Interviewer: The surface this minibinder covers is a patch of helices and loops, with hydrophobic side chains flanked by polar and charged ones. It belongs to a DUF4272 domain-containing protein from Pirellulaceae.

The target sequence is: MEPETIRKQSLSKAKKLGYPINPELPLLGDIEIRRSQEELLDRMLCLFTCVACSFGFPKQLGWSWLAQEGLLERVTPDESLYLRNKDNSDLDKYAPHVETVWTLAWIGKVHDTLEFNQTCTNDMVNLFPNLKASASSERFRHQCQMRSVEEIAPKLDLAYCIHWAIQHETENKLELPKKPKRLRPYILINRRHALEWLFCEEPWDEVPMDID

The 75-residue starting binder is: MEDIIEMIKEEYAGSGLSPAFTGFSITDAKFAVEQALKKGASEEEYQELKEEIRKLVRKVIKSTIRVELKDAGLI

A model of the two together, with the target as the first chain:
């Protein structure tokens, strides 16, 4: 699909959601998926484990599950510090990343719907290996299949356009329309992070999130 | 355990946060309660666990709002 066609769809959707639009934003360039399916699954499962711990799953059991699945060397440096930190002051750090995990799961066809007028479902946790039962990730990995660039690019471009809109509204202190229901900014930004990660070579914690 | 599940739903009600917050909190609360009951938790220990869960839920809500404010440059 042509970048201009993708952008027209993004601006139309953003406008229907009540966001300001900027037709001058750079179009998608030459993009190509930079992550393997194994990298996607590993990233998703490591982040899912940290998210579960932020809602009360014991970090010790999260660490043990990652060891069981051969994933300890796949956690980010920040995730490693988090899981090893026995101080509960940072326990909730990964809670906002439920939407990041939701987006990675969509990329992997774990579920079918990534719409920017809808949050993830309340039963999302049931799509993943049952950590409290120490369930193997093998069945989960077998069911996963990465989507194509053609499927993902429209979501990436829409997330970019809306991220600009949120920044623009914040910088100009604009009042948001009350009628269209919008995702909260943290949801949009975290979803964009997952989408951008797929197309860049930078490590997870260094993914460029520029708004031109 | 139903009282803890209903408390979690009540705490997240109206927050505007992702429904997955409720799902994860309930899943992890069930695990924590099951572990406590296996150890023979008293009624007092059950109520303490319930209060700990409530505090974590409130902390999650507060810190998620704080992340949004930092992203917006307001704090």
């Amino acid at each position: 699909m042509e970048p201009e066609t993708i952008r027209k769809q993004s601006l139309s959707k953003a406008k229907k959601l009540g966001y300001p639009i900027n037709p001058e934003l750079p179009l998608l360039g030459d993009i190509e998926i930079r992550r393997s399916q194994e990298e996607l699954l590993d990233r998703m499962l490591c982040l899912f484990t940290c998210v579960a711990c932020s809602f009360g799953f014991p970090k010790q059991l999260g660490w043990s599950w990652l060891a069981q699945e051969g994933l300890l060397e796949r956690v980010t440096p920040d995730e490693s510090l988090y899981l090893r930190n026995k101080d509960n002051s940072d326990l909730d750090k990964y809670a906002p990343h439920v939407e990041t995990v939701w987006t990675l799961a969509w990329i992997g066809k774990v579920h079918d719907t990534l719409e920017f007028n809808q949050t993830c479902t309340n039963d999302m946790v049931n799509l993943f290996p049952n950590l409290k039962a120490s369930a193997s990730s093998e069945r989960f990995r077998h069911q996963c299949q990465m989507r194509s660039v053609e499927e993902i690019a429209p979501k990436l471009d829409l997330a970019y356009c809306i991220h600009w809109a949120i920044q623009h509204e914040t910088e100009n202190k604009l009042e948001l329309p009350k009628k269209p229901k919008r995702l909260r900014p943290y949801i949009l930004i975290n979803r964009r992070h997952a989408l951008e990660w797929l197309f860049c070579e930078e490590p997870w914690d260094e993914v460029p999130m520029d708004i031109d | 355990m139903e009282d803890i599940i209903e408390m979690i739903k009540e705490e997240y009600a109206g927050s505007g946060l992702s429904p997955a917050f409720t799902g994860f909190s309930i899943t992890d609360a069930k695990f924590a309660v099951e572990q406590a009951l296996k150890k023979g938790a008293s009624e007092e220990e059950y109520q303490e666990l319930k209060e700990e869960i409530r505090k974590l839920v409130r902390k999650v809500i507060k810190s998620t709002i704080r992340v949004e404010l930092k992203d917006a440059g307001l704090i």

What kind of evidence describes the pair?

Designer: All the structures and outcomes here are computed predictions, not experimental measurements. Each design is compared with the parent sequence, meaning the best one so far.

Interviewer: The first design combines Leu17Trp, in a binder loop, with Glu68Asp in helix 3. What happens?

Designer: The modelled interaction gets much weaker. In the parent sequence, Leu17 rests against target Arg184 and Tyr186, while Glu68 forms a salt bridge with Arg184 and touches Pro185 and Tyr186. The variant has no reliable placement on the target. Tryptophan may crowd this corner, or aspartate may fall short of the arginine, but the two effects cannot be separated.

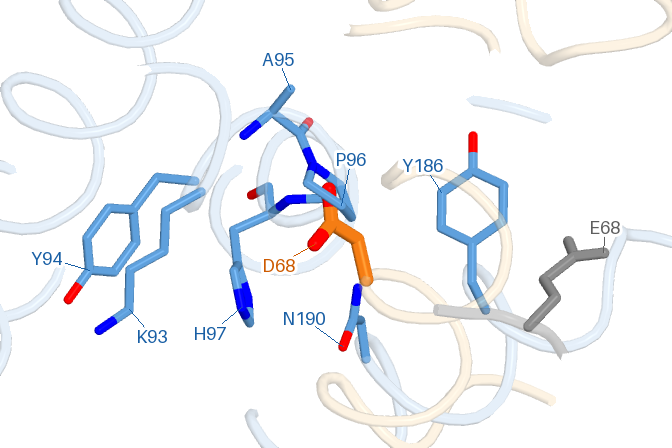
Glu68Asp is overlaid on the parent's pose near target Pro96 and Tyr186, with the old side chain gray, the new one orange and target residues blue. The close-ups each come from a single predicted structure, whose polar contacts are dashed; the text follows the consensus of the predictions, so the two can differ.

Interviewer: What about Phe31Asp, in helix 2?

Designer: Its predicted effect is strongly negative. Binder Phe31 lies against target Phe57, Pro58, Leu61 and Lys132, and with aspartate no convincing complex emerges. A small, charged group is probably a poor replacement for a ring on this mostly nonpolar surface, even with a lysine nearby.

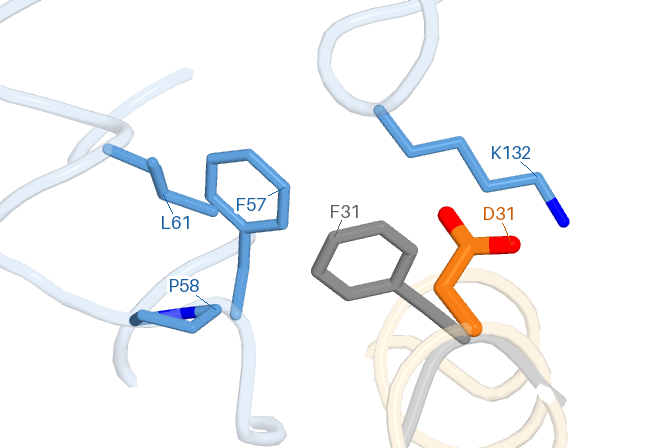
Phe31Asp is overlaid on the parent's pose beside target Phe57, Pro58, Leu61 and Lys132.

Interviewer: How does Glu68Gln fare?

Designer: It makes the modelled interaction far weaker, leaving the binder's position uncertain. Glutamine has about the reach of glutamate but no charge, which suggests that the salt bridge to target Arg184 is what matters.

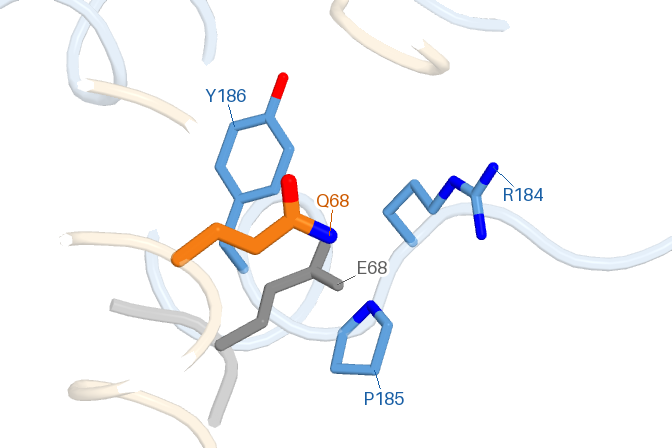
Glu68Gln is shown with target Arg184, Pro185 and Tyr186.

Interviewer: And Pro19Gly, at the start of helix 2?

Designer: The predicted effect is large and negative. Binder Pro19 sits against target Thr119 and Asn122, and the glycine version cannot be placed with confidence. Glycine removes the ring and frees the backbone, so it may cost both packing and local rigidity.

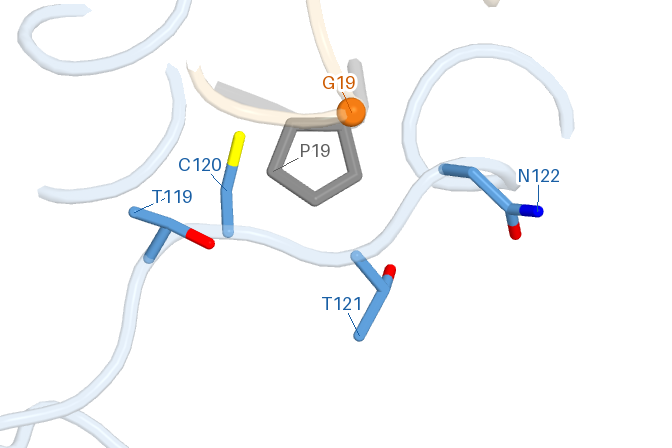
Pro19Gly is superimposed on the parent's pose near target Thr119 and Asn122.

Interviewer: What comes of pairing Leu17Gln in the loop with Gly23Gln in helix 2?

Designer: The modelled interaction gets much stronger, and this design becomes the parent sequence. Where Leu17 leans on target Arg184 and Tyr186, Gln17 makes a hydrogen bond to Tyr186. Gly23 only grazes target Asn122 and Val125, whereas Gln23 packs against Asn122.

Helix 3 gains contacts too: binder Ser63 meets target Asp92, Val67 meets target Pro96, and Thr64 hydrogen-bonds to target Arg184. Some others go, including the backbone hydrogen bond from binder Ser15 to Arg184. Glutamine plausibly suits these polar neighbors and steadies a helix better than glycine, but this design alone cannot divide the credit.

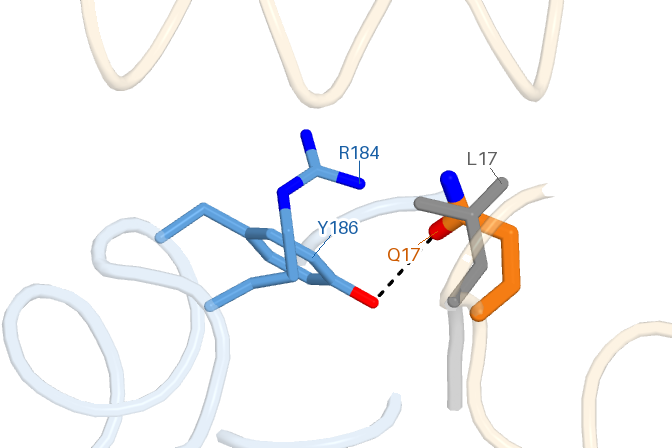
Leu17Gln is shown with target Arg184 and Tyr186.

Interviewer: On that background, what do Ser25Tyr in helix 2 and Glu68Phe do?

Designer: Together they have a strongly negative predicted effect, with no dependable pose. Binder Ser25 only brushes target Phe55, but Glu68 has its salt bridge and now a hydrogen bond to the backbone of target Tyr186. A phenylalanine side chain can make neither, although the bulk of Tyr25 could also contribute.

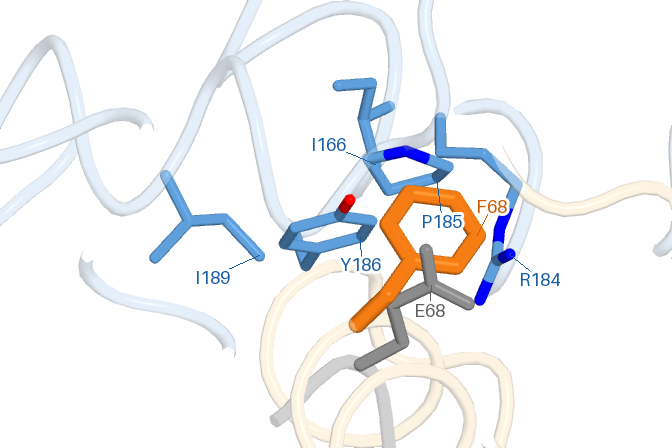
Glu68Phe is overlaid on the parent's pose near target Arg184, Tyr186 and Ile189.

Interviewer: What does Glu68Asp do by itself?

Designer: The modelled interaction becomes much weaker. Asp68 keeps the charge but holds no steady contact with the target, and binder Gln23 also loses its packing against target Asn122. Aspartate is one methylene shorter, so reach appears to matter as well as charge.

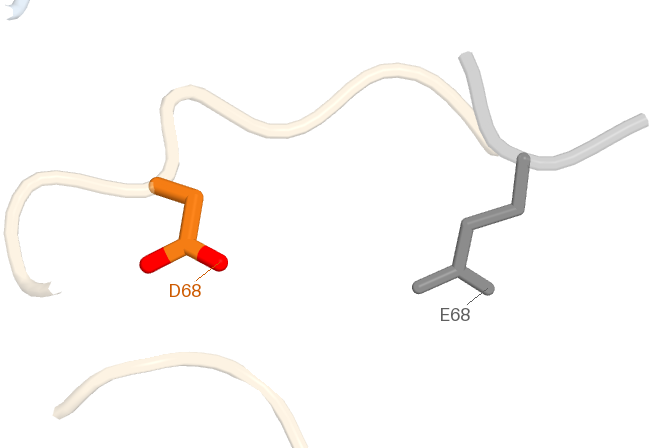
Glu68Asp is shown with the parent binder laid onto the new pose, with no target residue close enough to draw.

Interviewer: Suppose Gly23 is restored through Gln23Gly, while Gln17 stays?

Designer: The predicted effect is sharply negative. The side chain that meets target Asn122 is gone, and the binder has no clear placement. Gln23 therefore matters in this background, perhaps through packing, helix stability or both. Whether Gln17 adds anything alongside it remains open.

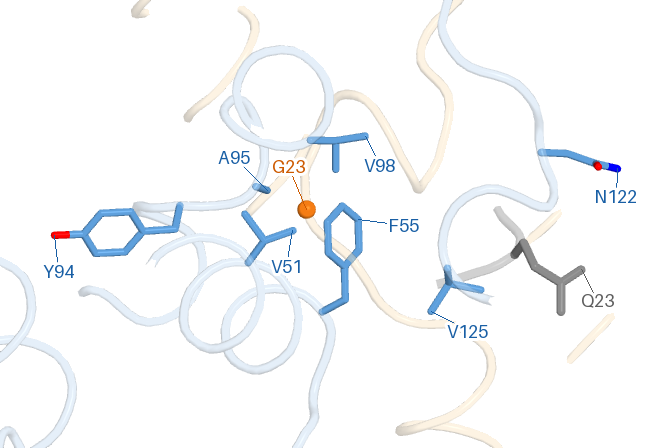
Gln23Gly is superimposed on the parent's pose with target Phe55, Asn122 and Val125.

Interviewer: How about Ser25Met together with Thr64Tyr in helix 3?

Designer: That pair gives a far weaker modelled interaction and no trustworthy pose. Binder Thr64 fits against target Pro96 and Tyr186 while hydrogen-bonding to Arg184, and tyrosine may be too large for that space. Methionine also adds bulk near target Phe55, so either substitution could be responsible.

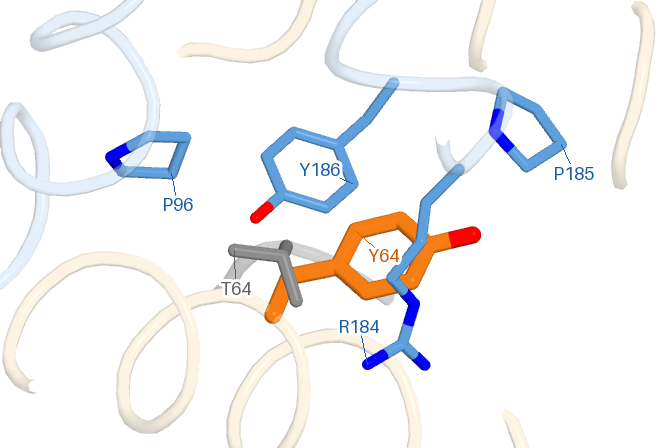
Thr64Tyr is shown with target Pro96, Arg184, Pro185 and Tyr186.

Interviewer: What is the result of Phe21Val, in helix 2?

Designer: The modelled interaction gets weaker. Binder Phe21 spans target Phe55, Ala95, Val98 and Tyr186, while valine reaches only Phe55. Elsewhere, binder Thr27 loses touch with target Lys132, and Ser15 regains its backbone hydrogen bond to target Arg184. Valine is hydrophobic but seems too small to fill the site.

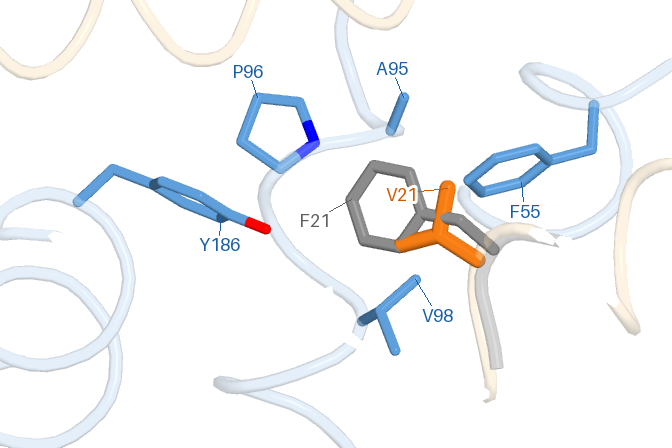
Phe21Val is shown among target Phe55, Ala95, Val98 and Tyr186.

Interviewer: And Phe21Tyr with Phe24Met, a turn further along that helix?

Designer: The predicted effect is heavily negative, and the complex is poorly defined. Binder Phe24 occupies a hydrophobic pocket of target Phe48, Val51, Ala52, Phe55, Val98, Met124 and Val125. Flexible methionine may fill it less well, and Tyr21 may bury a hydroxyl without a partner. Neither explanation is isolated here.

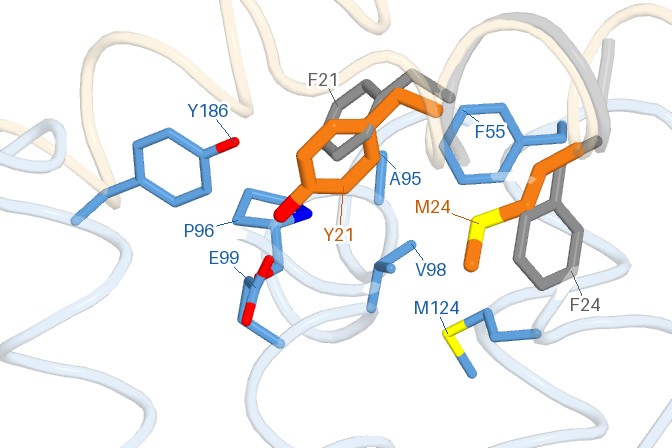
Phe21Tyr and Phe24Met are overlaid on the parent's pose near target Phe55, Val98 and Met124.

Interviewer: What does Glu68Tyr give?

Designer: A much weaker modelled interaction, without a reliable pose. Tyrosine can form hydrogen bonds, but it lacks the negative charge that pairs with target Arg184. That fits the reading from glutamine and aspartate: the position seems to need both charge and length.

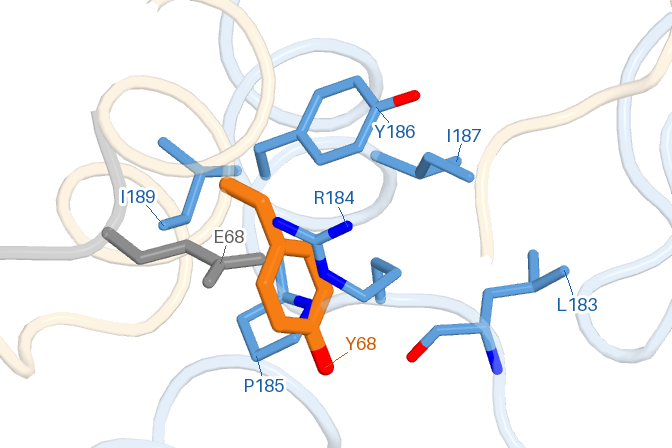
Glu68Tyr is superimposed on the parent's pose beside target Arg184, Pro185 and Tyr186.

Interviewer: What if Phe21Tyr comes with the loop substitution Ser15Met?

Designer: This design has a strongly negative predicted effect, and its placement is unresolved. Binder Ser15 makes only glancing contact with target Arg184, whereas Phe21 is well packed. Both designs containing Tyr21 fare badly, which casts suspicion on the hydroxyl, but each carries another substitution.

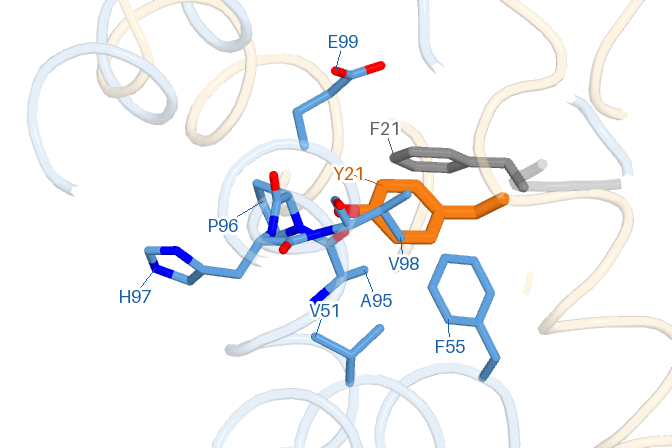
Phe21Tyr is overlaid on the parent's pose near target Phe55, Ala95 and Val98.

Interviewer: How does Phe31Asp combined with Glu68Arg turn out?

Designer: The modelled interaction is far weaker, with no credible arrangement of the two chains. Phe31Asp, already unfavorable alone in the starting binder, removes the ring from target Pro58, Leu61 and Lys132. Arg68 would bring a positive charge toward target Arg184 and may be repelled, though its own share is unknown.

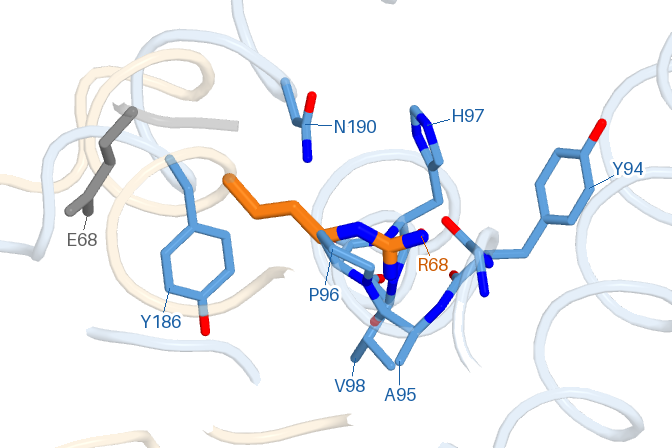
Glu68Arg is superimposed on the parent's pose near target Pro96, Tyr186 and Asn190.

Interviewer: What happens with Asp28Phe, in helix 2?

Designer: The predicted effect is positive, and the substitution is carried forward. Binder Asp28 lies against target Phe55, Gly56 and Phe57 and forms a salt bridge with Lys132. Phe28 gives up that bridge, but packs against all of those residues and extends to target Ala52 and Val125. Binder Phe24 loses its contact with Ala52, while the backbone of binder Gly16 gains a hydrogen bond to target Arg184. Covering this largely nonpolar patch appears to be worth more than the charge pair.

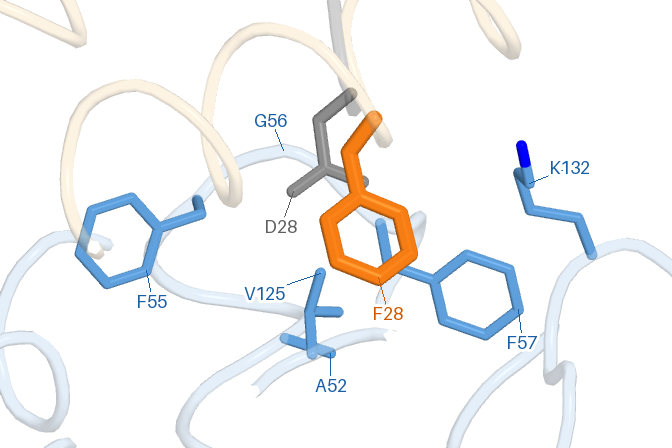
Asp28Phe is shown with target Ala52, Phe55, Gly56, Phe57, Val125 and Lys132.

Interviewer: Which design is best overall?

Designer: The one carrying Leu17Gln, Gly23Gln and Asp28Phe. Its modelled interaction is much stronger than that of the starting binder, and its interface is predicted with confidence.

Its sequence is: MEDIIEMIKEEYAGSGQSPAFTQFSITFAKFAVEQALKKGASEEEYQELKEEIRKLVRKVIKSTIRVELKDAGLI

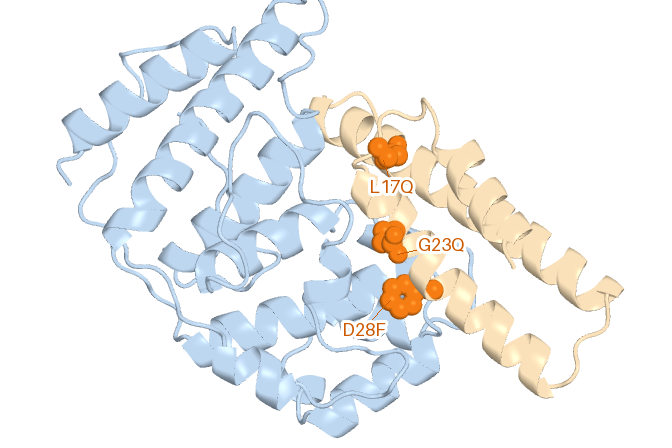
The whole final complex has the target in pale blue and the binder in pale orange, with side chains that differ from the start as orange spheres.

Interviewer: So what does this target want from a binder?

Designer: The predictions favor an aromatic face on helix 2, with Phe21, Phe24, Phe28 and Phe31 covering the hydrophobic surface around target Phe55, Phe57, Val98 and Val125. Single substitutions support positions 21, 28 and 31, while the case for Phe24 rests mainly on its contacts. They also favor Pro19 and Gln23 over glycine. Neither Gln17 nor Gln23 is among the final design's contacts, so Gln23 may act partly by supporting the helix.

On helix 3, they favor glutamate at position 68, with the charge and reach to pair with target Arg184, and the best design keeps a compact, hydrogen-bonding Thr64 nearby. They argue against shortening or neutralizing Glu68, shrinking Phe21, or putting aspartate at position 31. Tyrosine at 21 and bulky residues at 15, 17, 25 or 64 call for caution, though they appear only in paired substitutions.